Q: What is the target, and where does the binder sit?

A: It is muscle fatty acid-binding protein from Elateroidea. The site spans a largely hydrophobic helix and nearby loops. No binding here is measured: every outcome, like every structure, is a computed prediction.

Q: The target's sequence is: MALDAFLGKKYKLESSENFDEYLKAIGVNIMLRKVANTASPVVELTKSGDQYTISSVTTFRTIVVSFKDGVEFETDTVDGRKVKSTITVDGTTLHEVQKDASGKEHTIDRLFSENEIKMVLKYDDIVCIRIYKSQ

The starting 83-residue minibinder is: SLKERMFARMKELLGKMKDILEKMADNLDQAFKDMRKVFDAAEESFNMVKDDPSVTEREARQMLDLGEQAADYVVELRKKANQ

Co-folded model of the target and the binder:
Amino acid sequence: MALDAFLGKKYKLESSENFDEYLKAIGVNIMLRKVANTASPVVELTKSGDQYTISSVTTFRTIVVSFKDGVEFETDTVDGRKVKSTITVDGTTLHEVQKDASGKEHTIDRLFSENEIKMVLKYDDIVCIRIYKSQ
Amino acid sequence: SLKERMFARMKELLGKMKDILEKMADNLDQAFKDMRKVFDAAEESFNMVKDDPSVTEREARQMLDLGEQAADYVVELRKKANQ
Repeated sequence: MALDAFLGKKYKLESSENFDEYLKAIGVNIMLRKVANTASPVVELTKSGDQYTISSVTTFRTIVVSFKDGVEFETDTVDGRKVKSTITVDGTTLHEVQKDASGKEHTIDRLFSENEIKMVLKYDDIVCIRIYKSQ
Repeated sequence: SLKERMFARMKELLGKMKDILEKMADNLDQAFKDMRKVFDAAEESFNMVKDDPSVTEREARQMLDLGEQAADYVVELRKKANQ
């Protein structure tokens, strides 16, 4: 698997565009947005058997998501709303589609390379780009 | 009301964080610098929302949960700094 070359590597957020706008559009309240905007997460992808785990470690919070390629699972948004998520592996890209209870969809693409992860979050006409650099 | 109690608890948590961070003001560790930024953002946004009747109980619960996590972490930073 081409993605396996990047397992266990740590990538730290270096730049973020439109993140506040994205969070506001998906309904995250101002306090959570203000605190989230102070964070520079370190992201790591690991795998055990056929299960992938993405960890995002900030100063005082760790967010962990575990999934199998193409298998829908339930998770929470940063503001605690339940969503159905499906993450598919395509080469060195993780493609995520989330649906909330109202049927609203947004996508999160994570493009892995040796030196960076490019994260592209899309909702309606908002495109948020976050660049994580290898540590 | 439940929301009023949650805001009262949040104010208490912010006060606790402020006290610790001020007493550790001479500590230049990156973790303390980061938590001072977190505290500033949390205090600013709490002051914006504490009197806003449109804030829901769900939102208030989320803010309180975040405050509890942040305050717990600041307490742990103080413990580690004292070792």

How do they meet?

A: Binder helices 2 and 3 cover the target's helical I30, M31, L32, K34 and V35, and its loop residues N29, T59, F60, R61 and D79. Each design makes swaps in the template, the best binder so far.

Q: If we introduce V49->I, should we expect improvement?

A: No, expect a decline. On helix 2, V49 grazes target I30, whereas isoleucine rests against target M31. Hydrogen bonds from binder D34 to target T59 and binder Q62 to target N29 disappear, so the extra bulk may shift the fit.

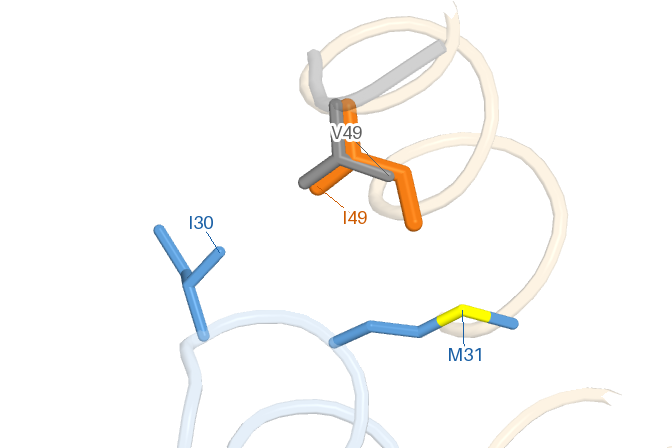
V49->I beside target I30 and M31, with the old side chain gray, the new one orange and target residues blue. Each close-up shows one of several predicted models, with close polar atoms joined by dashes; the text goes by what most predictions agree on, which may be fewer bonds.

Q: With M10->Q + M35->I, does the binder hold on any differently?

A: Yes, its predicted hold is far weaker. M10 on helix 1 contacts target M31, and M35 on helix 2 meets target T59 and F60. The variant has no reliable placement. Added polarity or a branched side chain could spoil those contacts.

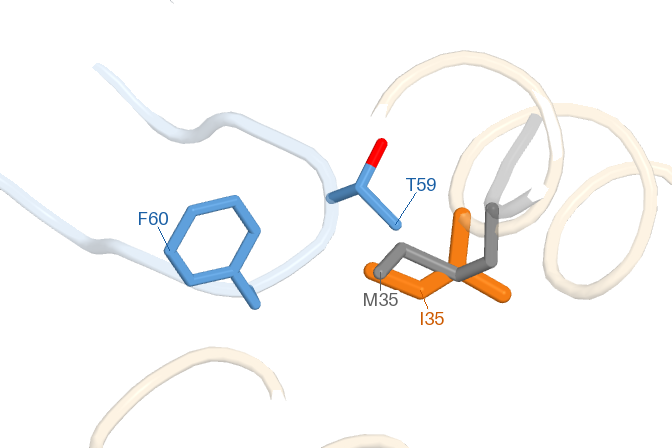
M35->I beside target T59 and F60.

Q: Should D34->Y + E44->Q count as a gain in binding?

A: No, a large loss is predicted. On helix 2, D34 hydrogen-bonds to target T59 and E44 skims target K34. How the variant docks is uncertain; tyrosine may be too bulky, or losing two negative charges may matter.

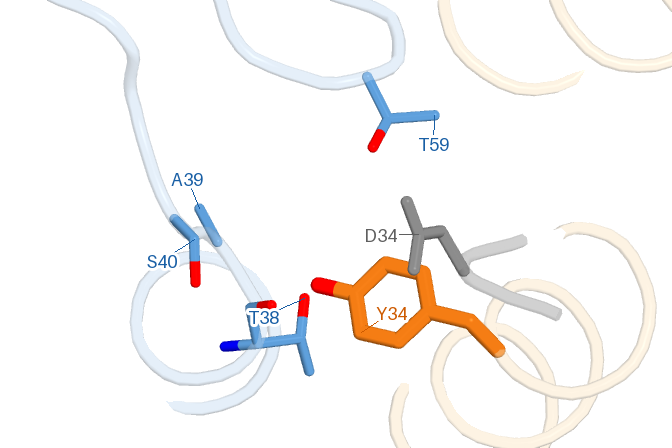
D34->Y overlaid on the template's pose, near target T38, A39, S40 and T59.

Q: What do you predict for target engagement with M63->T + Q69->W?

A: Probably much weaker engagement. On helix 3, M63 lies against target N29 and M31, while Q69 touches target F60 and hydrogen-bonds to R61. No dependable complex emerges. Threonine may lack reach, or tryptophan may crowd the loop.

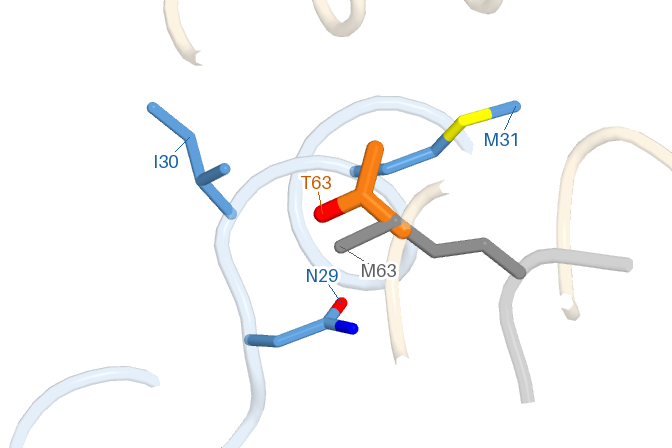
M63->T beside target N29, I30 and M31.

Q: True or false: M48->E + Y73->F binds about as well as the template?

A: False; it is predicted to bind better, and becomes the template. On helix 3, F73 gives up tyrosine's hydrogen bond to the target's T59 backbone but still packs against T59 and F60, suggesting the hydroxyl is dispensable. On helix 2, E48 only brushes target I30, where methionine packs. Either swap could supply the gain.

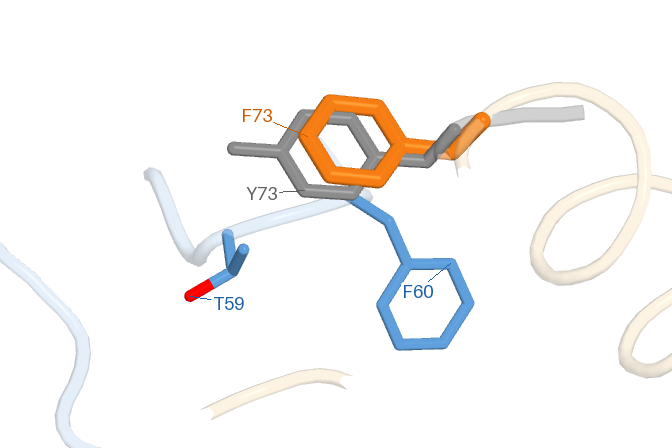
Y73->F beside target T59 and F60.

Q: Is E59->L + A70->P likely to hurt the interaction?

A: Yes, severe harm is expected. Binder E59 lightly touches target G27 and N29, and binder A70 sits against target F60. The variant cannot be placed confidently. Proline may disrupt helix 3 by breaking its backbone hydrogen bonding, though leucine could also contribute.

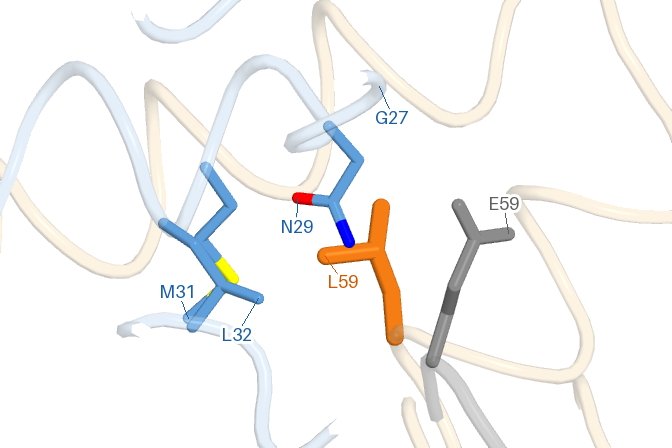
E59->L overlaid on the template's pose, near target G27, N29, M31 and L32.

Q: If we introduce Q69->E, should the binder improve?

A: Yes, improvement is expected, and this becomes the template. Binder Q69 now packs only against target F60. Glutamate keeps that contact and adds packing and a salt bridge with target R61, while binder Q62 gains contact with target L32. A similarly sized side chain with a complementary charge plausibly explains the gain.

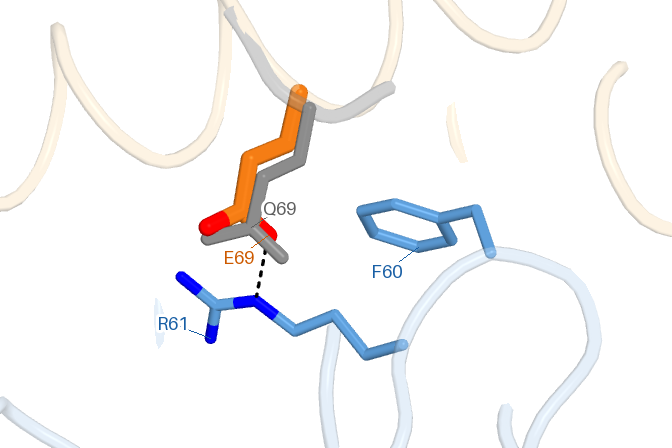
Q69->E beside target F60 and R61.

Q: Does S45->Q + E59->D change the binder's hold?

A: Yes, the modelled hold drops sharply. S45 on helix 2 meets target M31, and E59 on helix 3 meets target N29. With no trustworthy arrangement for the variant, the cause is speculative: glutamine may crowd the target's helix, or aspartate may suit its position poorly.

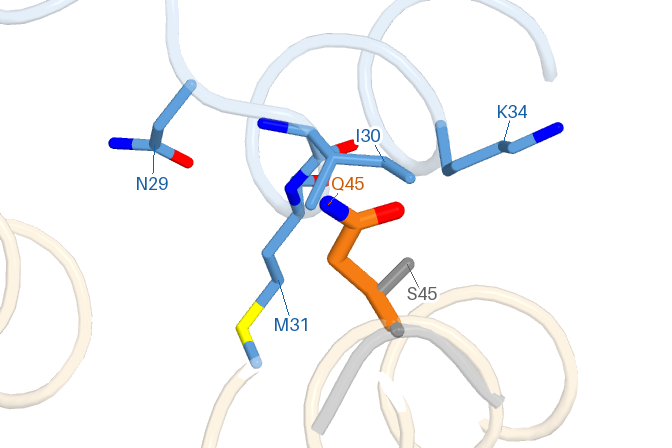
S45->Q overlaid on the template's pose, near target N29, I30, M31 and K34.

Q: Is D34->T + S45->G a gain-of-binding variant?

A: Yes, it gains predicted binding, and both swaps join the template. T34 keeps contact with target T59 without aspartate's hydrogen bond. G45 trades serine's packing on target M31 for glancing contact with I30, M31 and K34. Binder E44 gains a salt bridge to target K34 and binder E48 settles against I30, while binder K37, V38 and F46 lose contacts along that target helix. Glycine may let helix 2 reseat, but neither swap is tested alone.

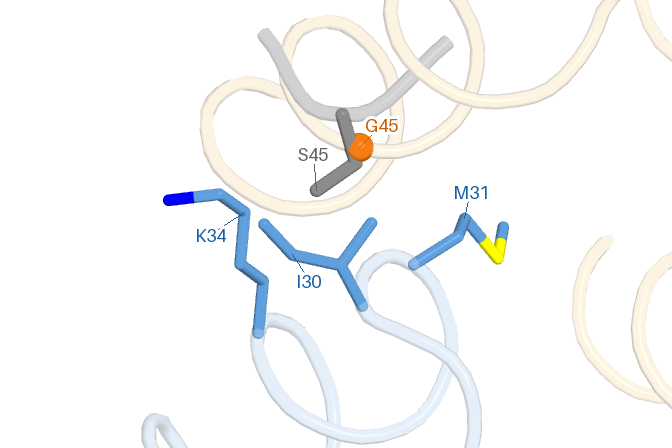
S45->G beside target I30, M31 and K34.

Q: Predict the consequence of G45->S + E59->D.

A: Engagement is expected to be far weaker. Serine again packs against target M31, and binder D59 touches target N29, whereas E59 sits near the like-charged target D79. Despite some added packing, binder E48 leaves target I30, and binder R58 and Q62 leave target G80. Either swap might cause that shift.

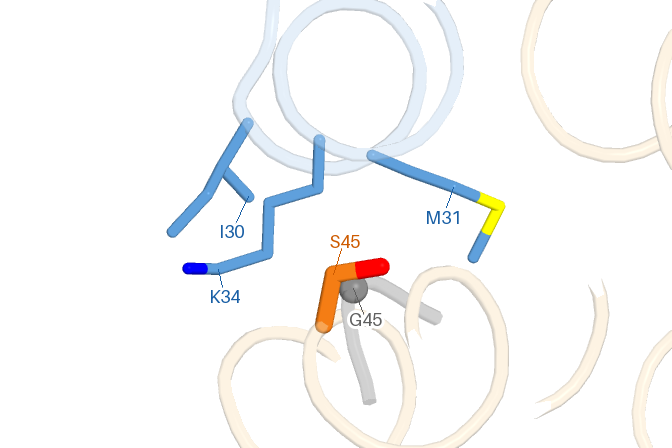
G45->S beside target I30, M31 and K34.

Q: Claim: L28->E + V74->L and the template bind about equally. True or false?

A: True, as predicted, so the template stays. Neither the binder's loop position 28 nor position 74 on helix 3 steadily contacts the target, before or after. Added packing of binder F46 on target M31 and binder E69 on target R61 brings no evident benefit.

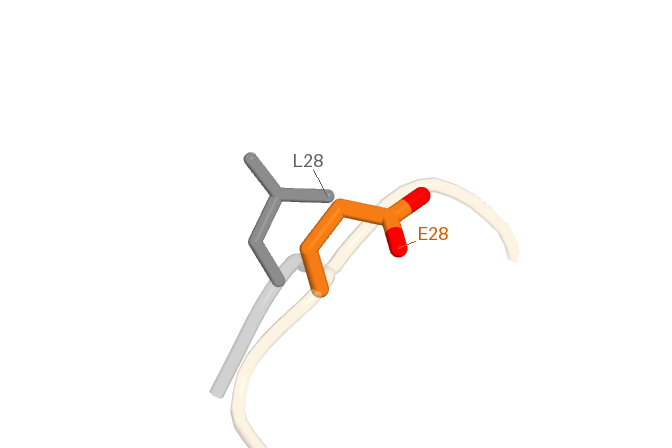
L28->E, with no target residue near enough to draw.

Q: Would G45->S + E69->Q hurt the interaction?

A: Yes, the predicted damage is large. Serine presses on target I30 and M31, which glycine only grazes. Q69 retains contact with target F60 but loses the R61 salt bridge, and binder R58 leaves target G80. This fits glutamate's earlier benefit, though serine may share the blame.

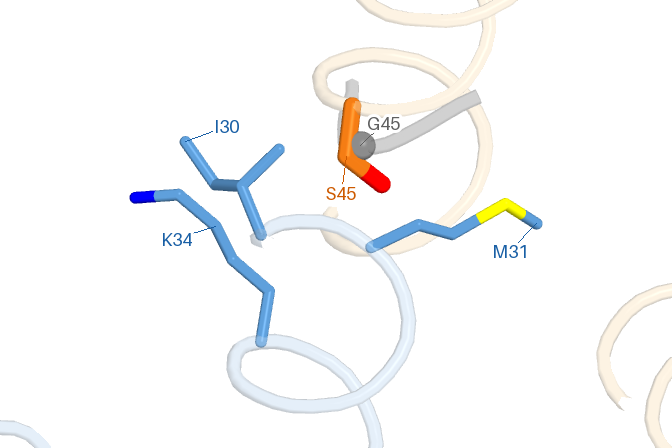
G45->S near target I30, M31 and K34.

Q: Should we expect improvement from F73->N?

A: No, expect a steep decline. Binder F73 packs against target T59 and F60. Asparagine hydrogen-bonds to their backbone but loses the F60 packing, and binder R58 leaves target G80. The new bonds, even with a salt bridge from binder E48 to target K34, apparently cannot replace the aromatic ring.

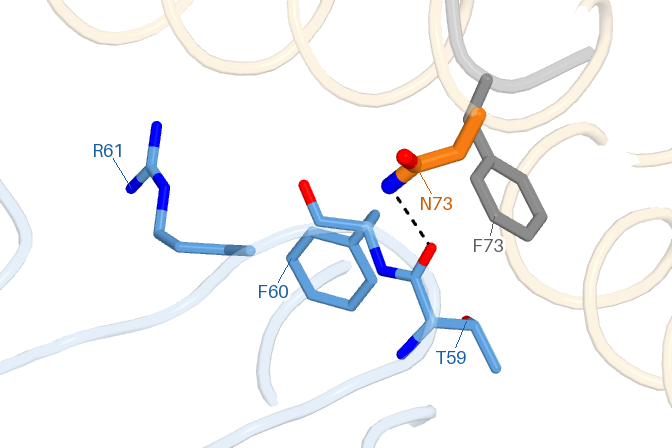
F73->N beside target T59, F60 and R61.

Q: If we swap in G45->F + R58->Y, is the hold any different?

A: Yes, it is computed to be much weaker. R58 on helix 3 forms a salt bridge and a backbone hydrogen bond with target D79, and contacts G80 and R81. The variant finds no convincing fit. Tyrosine cannot supply the charge, and phenylalanine may collide with the target helix that G45 skims.

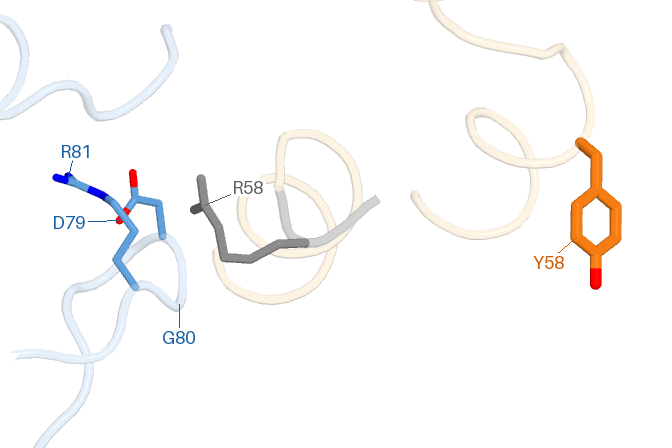
R58->Y overlaid on the template's pose, near target D79, G80 and R81.

Q: Does A42->V + F73->E qualify as a gain in binding?

A: No, predicted binding falls a long way. Position 42 on helix 2 grazes target M31 and V35 either way, and E73 still touches target T59 and F60, so these contacts alone don't explain it. A charge may suit that aromatic surface poorly. Binder R58 also loses target G80, and binder L66 loses target R61.

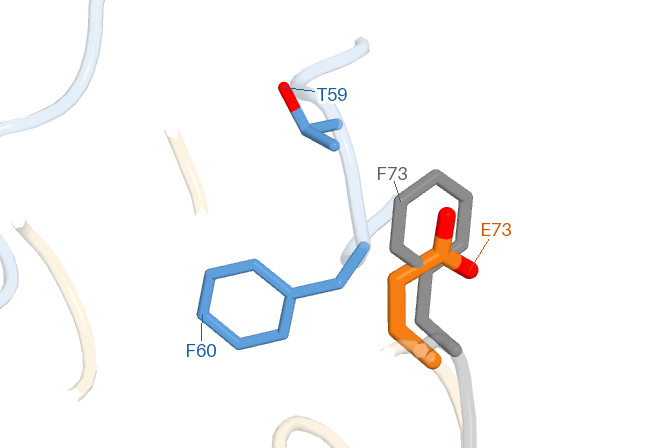
F73->E beside target T59 and F60.

Q: What happens to engagement with E44->K + E69->D?

A: The prediction is much weaker engagement. Binder K44 still touches target K34, but like charges replace the salt bridge. The shorter D69 keeps its bridge to target R61 while losing F60, and binder A41 loses target V35. Either swap could be responsible.

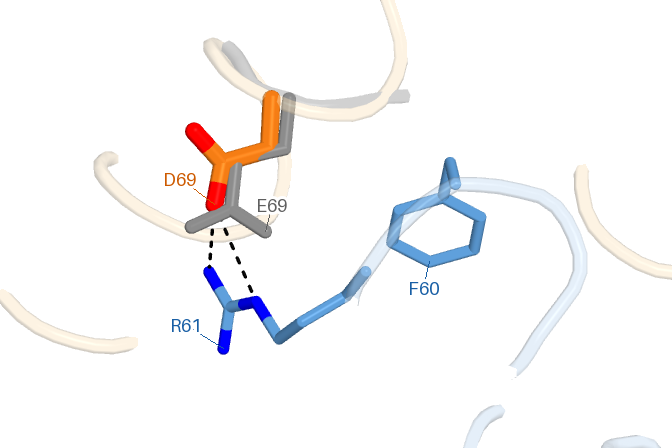
E69->D beside target F60 and R61.

Q: Which design is best overall?

A: The template carrying D34->T + S45->G + M48->E + Q69->E + Y73->F. It is predicted to bind far better than the start, with a confidently modelled interface.

Its sequence is: SLKERMFARMKELLGKMKDILEKMADNLDQAFKTMRKVFDAAEEGFNEVKDDPSVTEREARQMLDLGEEAADFVVELRKKANQ

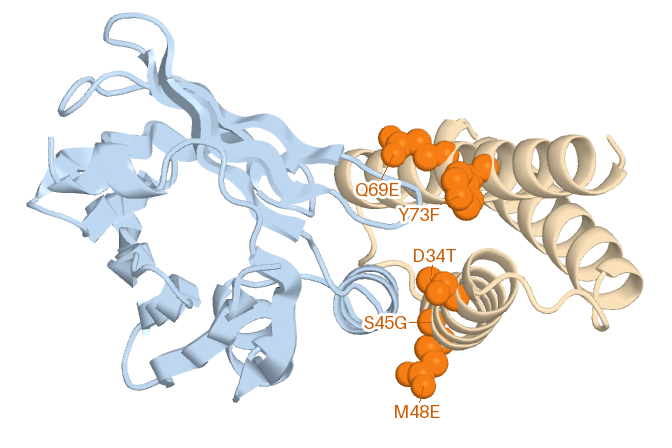
The final complex, with the target pale blue, the binder pale orange and side chains that differ from the start as orange spheres.

Q: What does this target want from a binder?

A: The predictions favor hydrophobic packing around target F60, supplied by binder M35, V38, L66, A70 and an aromatic ring at 73, with binder M63 covering target M31 and L32. They favor complementary charges around that core: binder E69 with target R61 has the clearest support, alongside binder E44 with target K34 and binder R58 with target D79. Glycine appears preferable at binder position 45, though that evidence comes from paired swaps.

In the binder, they disfavor isoleucine at 49 and asparagine at 73. Paired swaps also caution against a charge at 73, bulk at 45, lysine at 44, proline in helix 3 and replacing the methionines at 35 and 63.